# Side-chain substitutions in a minibinder against the relaxase TraA

The target was the Ti-type conjugative transfer relaxase TraA from Sphingobium yanoikuyae.

Target sequence: MKGGIHRISSDRFIADWQSSDSQRQALSRSGDHNASGKVREAMAGMAKGLERDPQLESLLRNRTQELGLSSQSGQSLSQDLQRHLGRSLGRGLGL

Starting binder sequence: MEESFSSILIIIAKIIVENIAEKSGSKEEFEKKVEETAKDYPDNPQFVKALNIAAEEVKKEMS

Folding the sequences together gives this model.
């Protein structure tokens, strides 16, 4: 009825992920590490949500570069996204 | 089930807006900074809407 088709959610997921990741990084650059960490935790929740939405996950597997992943497959997309968030966390500027 | 993605976006927006409020010395400065942040995402109207919803909630706490 009013339920939009969940397939447009791949564009929506990518847009929300990119916007959130942009803000997470901006918060980190400005020294707002508590806020940046909270955004990261919420983004991990977005990624874990894909474990419950295999149709969306399948659509996103063709667009992983838009999510900032370096093109490896093999593992679940949720795990790849969470690993991406952890890499960003562990990389301080000046290394 | 759709509630999980929409709810998470609002949670992220609240985190961002609460951080802006901590750095703002007035409601006017807060509103300006939220507007400036939203301008970075012209192609994501759902994210902008989430920021504005969160901003209204935070303003209630400032008054």
């Amino acid at each position: 009825m009013k339920g939009g088709i969940h397939r447009i959610s791949s564009d929506r997921f990518i847009a929300d992920w990119q916007s959130s990741d942009s803000q997470r990084q901006a918060l980190s650059r400005s020294g707002d590490h508590n806020a940046s960490g909270k955004v990261r935790e919420a983004m991990a929740g977005m990624a874990k949500g894909l474990e419950r939405d295999p149709q969306l996950e399948s659509l996103l597997r063709n667009r992983t570069q838009e999510l900032g992943l370096s093109s490896q497959s093999g593992q679940s997309l949720s795990q790849d996204l969470q690993r991406h968030l952890g890499r960003s966390l562990g990389r301080g500027l000046g290394l | 089930m759709e509630e999980s993605f929409s709810s998470i976006l609002i949670i992220i927006a609240k985190i961002i807006v609460e951080n802006i409020a901590e750095k703002s010395g007035s409601k006017e400065e807060f509103e300006k900074k939220v507007e400036e942040t939203a301008k970075d995402y012209p192609d994501n109207p759902q994210f902008v809407k989430a920021l504005n919803i969160a901003a209204e909630e935070v303003k209630k706490e400032m008054s």

All structures and binding outcomes described here were predicted computationally, and none was measured.

## Trial 1: Ile16

Changing binder isoleucine 16 to tryptophan was predicted to be strongly deleterious relative to the template, meaning the best design so far (here, the starting sequence). In helix 1, Ile16 had rested against target Gln23. Tryptophan met target Ala26 and Leu27 instead, and the binder shifted, rearranging contacts along that helix. The indole was probably too bulky for the original fit.

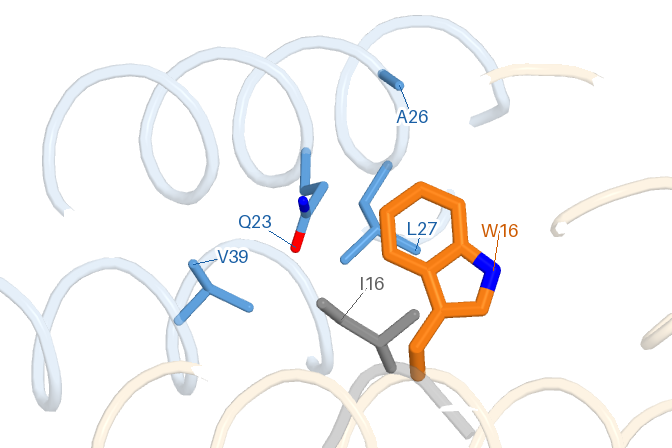
Isoleucine 16 (gray) to tryptophan (orange), with target Gln23, Ala26, Leu27 and Val39 in blue. Dashes in these pictures mark polar contacts in a single prediction; only those that persist from model to model count as bonds in the text.

## Trial 2: Phe5

Phenylalanine 5 to valine was neutral in the prediction and was not adopted. The ring, in helix 1, had touched target Phe13 and Leu56, whereas valine found no steady partner. Binder Ile8 also lost target Gly45. These contacts were apparently dispensable in this template.

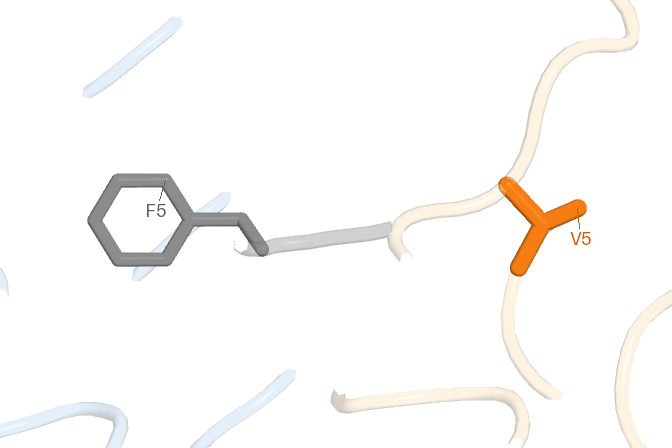
Phenylalanine 5 to valine, with the old binder overlaid on the new pose and no target residue near enough to draw.

## Trial 3: Ile10

Isoleucine 10 to arginine came out ahead in the prediction, and Arg10 entered the template. Neither side chain at this helix 1 position made steady contact with the target, so the contacts did not explain the gain.

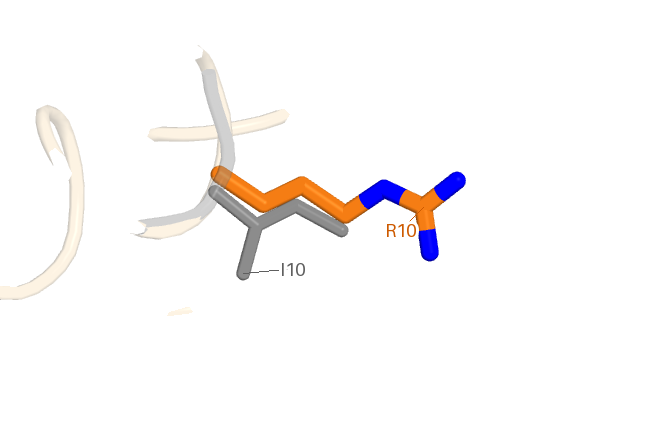
Isoleucine 10 to arginine, with no target residue within drawing range.

## Trial 4: Leu51

Leucine 51 to tyrosine was far inferior by the score. Neither residue engaged the target from this site in helix 3, yet binder Tyr41 lost its hydrogen bond and packing with target Ser22. The larger side chain may have disturbed the binder's own packing and, through it, the loop carrying Tyr41.

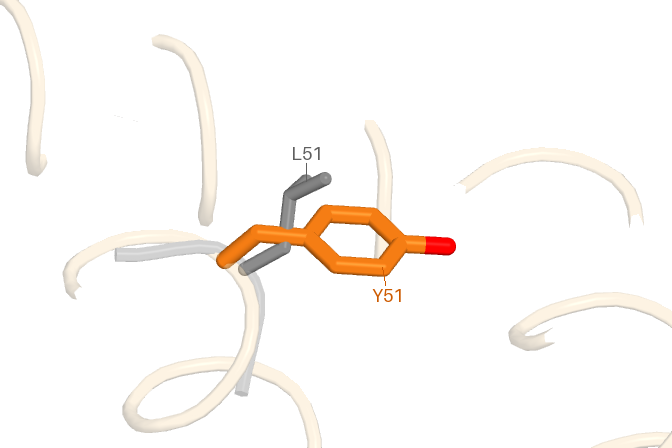
Leucine 51 to tyrosine, with no target residue close enough to show.

## Trial 5: Leu9

Leucine 9 to tyrosine fell far behind in the prediction. Leu9, in helix 1, had lain against target Asp16. The variant could not be placed confidently on the target, leaving no reliable new contacts to interpret.

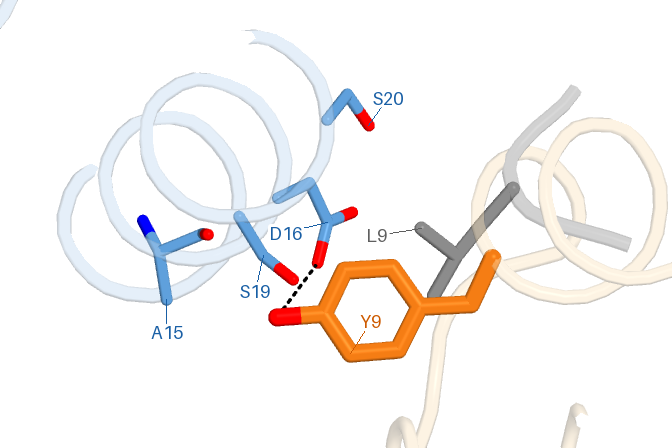
Leucine 9 to tyrosine, with target Ala15, Asp16, Ser19 and Ser20.

## Trial 6: Asn44

Asparagine 44 to phenylalanine was predicted to be highly deleterious. From a binder loop, Asn44 had nestled against target Ala15 and hydrogen-bonded to its backbone, as well as to target Asp16 and Ser19. A phenyl ring cannot supply those bonds, which may explain why the binder adopted a different pose, with Phe44 against target Lys38.

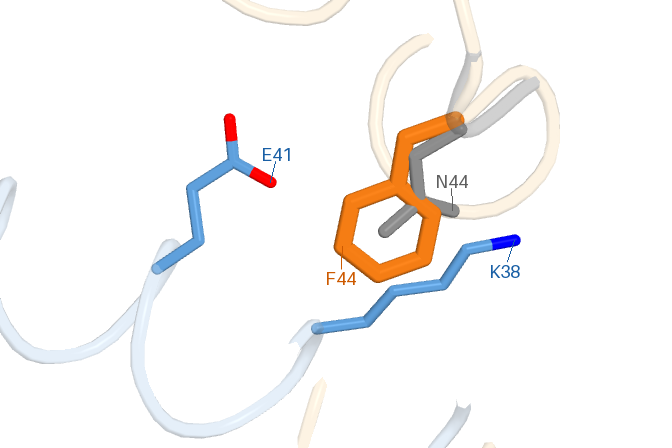
Asparagine 44 to phenylalanine, with the old binder overlaid on the new pose and target Lys38 and Glu41 shown.

## Trial 7: Leu9

By the score, leucine 9 to histidine was greatly inferior. Packing against target Asp16 gave way to a hydrogen bond with it, and the binder shifted. Binder Phe5, Ile8 and Ile12 lost target Phe13, Gly45 and Ala42, respectively. The new polar bond seemed a poor exchange for packing along the helix.

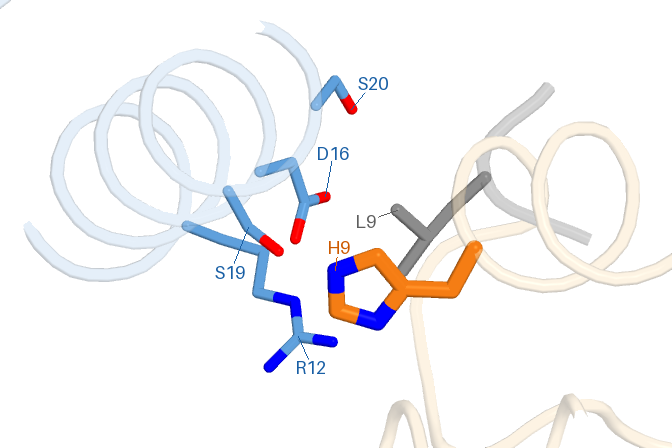
Leucine 9 to histidine, with target Arg12, Asp16, Ser19 and Ser20.

## Trial 8: Ile15

Isoleucine 15 to threonine came out far behind in the prediction. Ile15, in helix 1, had sat against target Ala35, Lys38 and Val39, whose small hydrophobic groups and lysine carbon chain suit a nonpolar partner. The variant docked differently, with Thr15 touching target Ile8 and Met46 and hydrogen-bonding to target Asp16. Smaller and more polar, threonine probably held the original patch poorly.

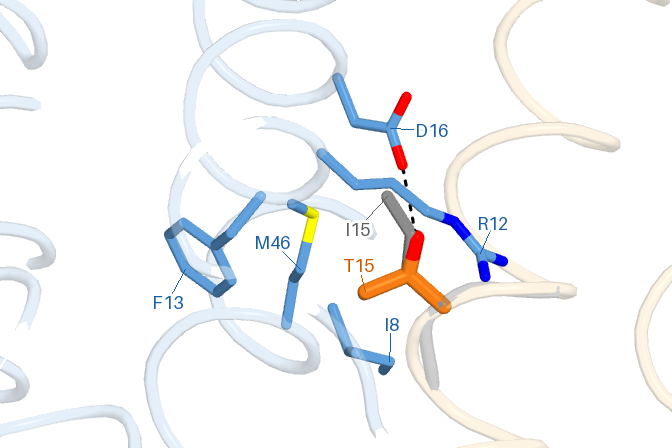
Isoleucine 15 to threonine, with the old binder overlaid on the new pose beside target Ile8, Arg12, Phe13, Asp16 and Met46.

## Trial 9: Leu9

Leucine 9 to proline was predicted to be severely deleterious. Proline kept the contact with target Asp16, but binder Tyr41 lost its hydrogen bond to target Ser22 and its packing with target Ser22 and Gln23. Lacking a backbone amide hydrogen, proline may have distorted helix 1, with effects elsewhere in the interface.

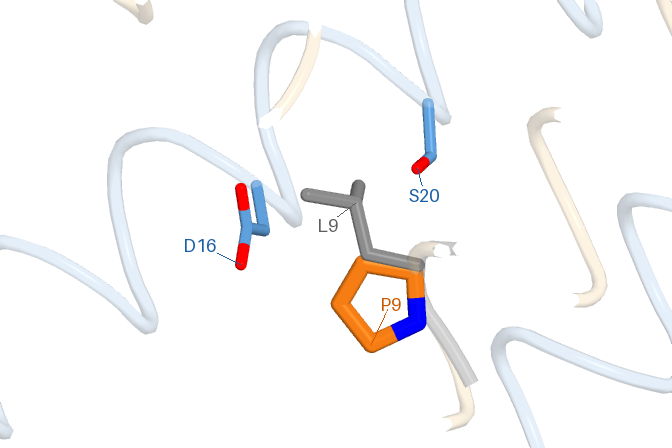
Leucine 9 to proline, with target Asp16 and Ser20.

## Trial 10: Ile16

Isoleucine 16 to tyrosine was far inferior to the template by the score. Tyrosine retained contact with target Gln23, hydrogen-bonded to its backbone and reached target Leu27. However, the pose shifted: binder Ile8 traded target Gly45 for Asp16, while binder Phe5 and Leu9 lost target Phe13 and Asp16, respectively. Tryptophan had caused the same losses, suggesting that large rings here displaced the helix.

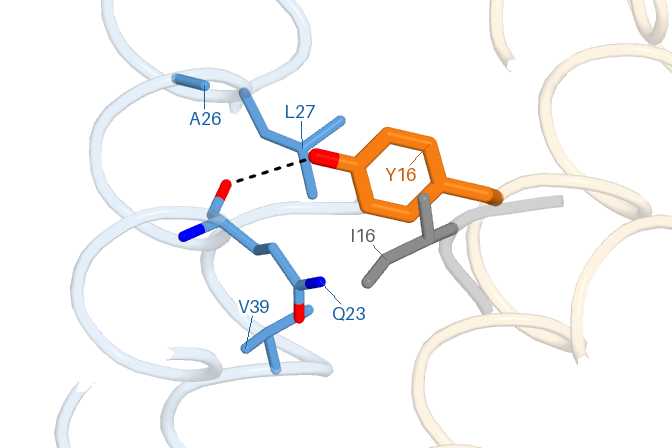
Isoleucine 16 to tyrosine, with target Gln23, Ala26, Leu27 and Val39.

## Trial 11: Asn19

Asparagine 19 to lysine came out level in the prediction, leaving the template unchanged. Asn19, in helix 1, had touched target Asp32 and Ala35. Lysine touched target Leu27 and Asp32 and formed a salt bridge with the latter. The cost of desolvating the charges and ordering a flexible side chain may have offset their attraction.

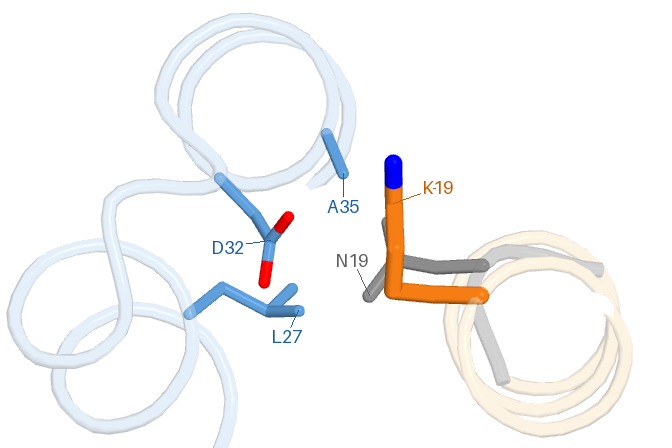
Asparagine 19 to lysine, with target Leu27, Asp32 and Ala35.

## Trial 12: Ile15

Isoleucine 15 to valine was predicted to be deleterious, though less so than threonine. Valine kept the same target partners, Ala35, Lys38 and Val39. Being one carbon smaller, it presumably filled the space among them less completely.

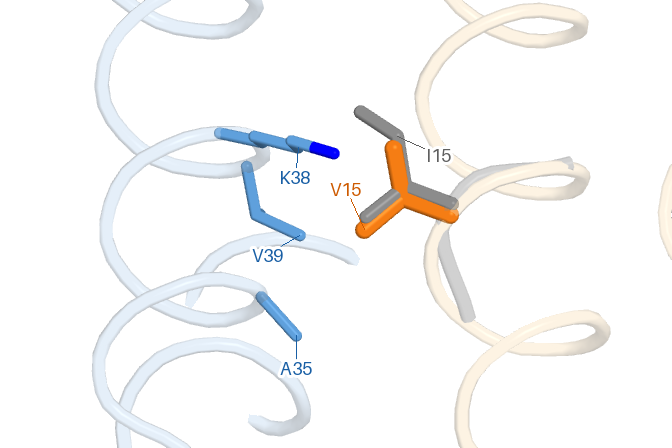
Isoleucine 15 to valine, with target Ala35, Lys38 and Val39.

## Trial 13: Asn44

Changing asparagine 44 to serine put the design far behind in the prediction. Serine still touched target Ala15 and hydrogen-bonded to target Asp16, but the bonds to the Ala15 backbone and target Ser19 disappeared. A short hydroxyl apparently could not span the partners that the amide had joined.

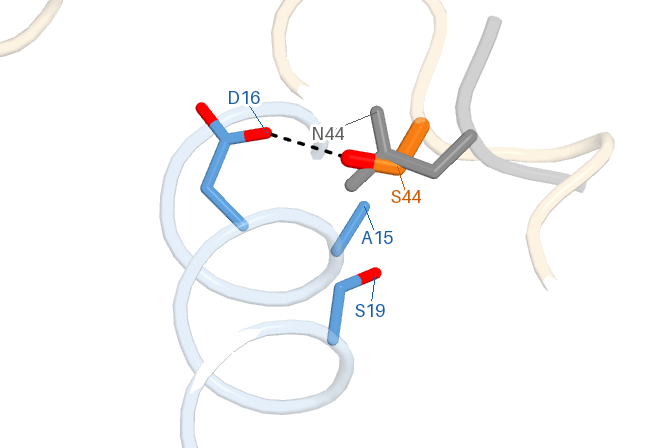
Asparagine 44 to serine, with target Ala15, Asp16 and Ser19.

## Trial 14: Asp40

Aspartate 40 to glutamine was superior by the score, and Gln40 joined Arg10 in the template. Asp40, in helix 2, had made no steady target contact, and glutamine only grazed target Gln23. Longer reach or removal of the negative charge may have helped, but so faint a contact did not establish the cause.

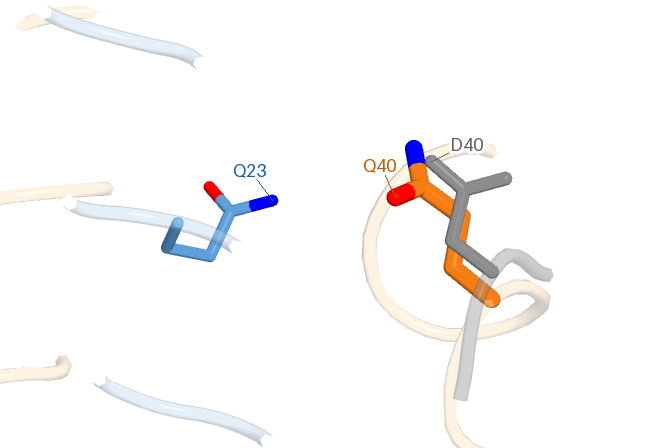
Aspartate 40 to glutamine, with target Gln23.

## Trial 15: Ile15

Isoleucine 15 to serine was strongly deleterious in the prediction. Whereas isoleucine had fitted against target Ala35, Lys38 and Val39, no reliable placement emerged for the variant. Together with valine and threonine, this suggested a need for both size and hydrophobicity.

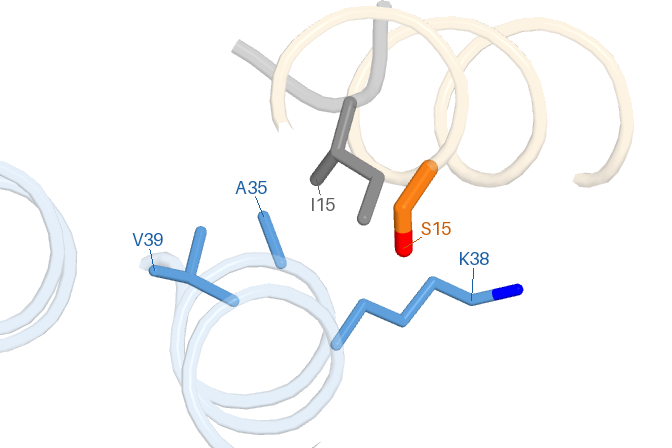
Isoleucine 15 to serine, with target Ala35, Lys38 and Val39.

## Trial 16: Asn44

Asparagine 44 to aspartate was greatly inferior by the score. Of this position's contacts, only the hydrogen bond to target Ser19 survived, and binder Phe5 also lost target Gly49. Aspartate resembles asparagine in shape, but its carboxylate cannot donate hydrogen bonds and was probably repelled by target Asp16.

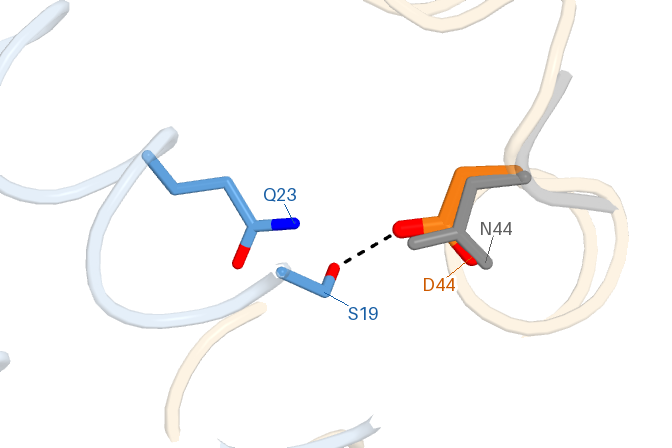
Asparagine 44 to aspartate, with the old binder overlaid on the new pose and target Ser19 and Gln23 shown.

## Trial 17: Phe5

Phenylalanine 5 to tryptophan came out behind in the prediction. In the current template, Phe5 touched target Ile8, Phe13, Met46, Gly49 and Leu56, and tryptophan kept all but Ile8. Since valine had been tolerated earlier without steady contacts, awkward bulk seemed a likelier cause than the lost contact.

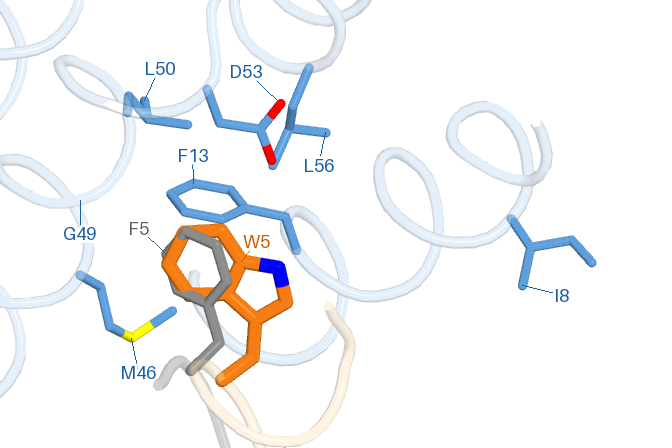
Phenylalanine 5 to tryptophan, with target residues including Ile8, Phe13, Met46, Gly49 and Leu56.

## Trial 18: Asn19

Asparagine 19 to serine was predicted to be neutral and was not retained. Packing with target Leu27, Asp32 and Ala35 gave way to a hydrogen bond with Asp32. Binder Lys23 exchanged its salt bridge to that aspartate for a hydrogen bond to target Ser30, binder Phe47 gained target Ser20, and binder Glu22 approached the like-charged target Asp32. Gains and losses may have cancelled.

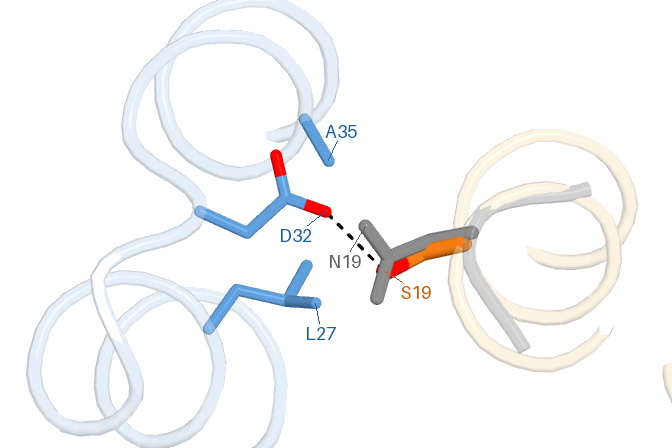
Asparagine 19 to serine, with target Leu27, Asp32 and Ala35.

## The resulting design

The best design came from trial 14 and was superior to the start by the score. It carried isoleucine 10 to arginine and aspartate 40 to glutamine.

Final binder sequence: MEESFSSILRIIAKIIVENIAEKSGSKEEFEKKVEETAKQYPDNPQFVKALNIAAEEVKKEMS

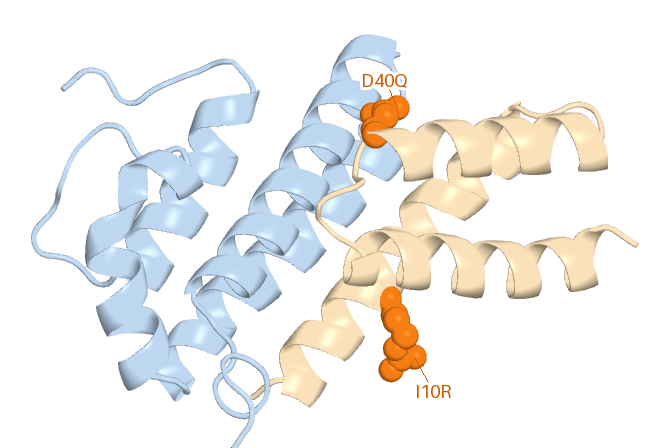
The final complex, with the target in pale blue, the binder in pale orange and the substituted side chains Arg10 and Gln40 as orange spheres.

## What the predictions favored

The predictions favored a hydrophobic face on binder helix 1, with closely fitted aliphatic side chains: Leu9 against target Asp16, Ile15 against target Ala35, Lys38 and Val39, and Ile16 against target Gln23. Beside it, they favored asparagine at binder position 44, whose amide linked target Ala15, Asp16 and Ser19. Binder Ile8, Ile12 and Phe47 added packing, Tyr41 hydrogen-bonded to target Ser22 and Gln23, and Lys23 paired with target Asp32, but these positions were never varied.

Binder Arg10 and Gln40 were preferred despite little or no target contact. Position 5 accepted phenylalanine or valine, and position 19 accepted asparagine, lysine or serine.

The predictions argued against large aromatics at binder position 16, smaller or polar residues at 15, and tyrosine, histidine or proline at 9. They also disfavored losing the amide at 44, tryptophan at 5 and tyrosine at 51. New hydrogen bonds or salt bridges did not by themselves make a design better, and every substitution seen to shift or change the pose came out far behind.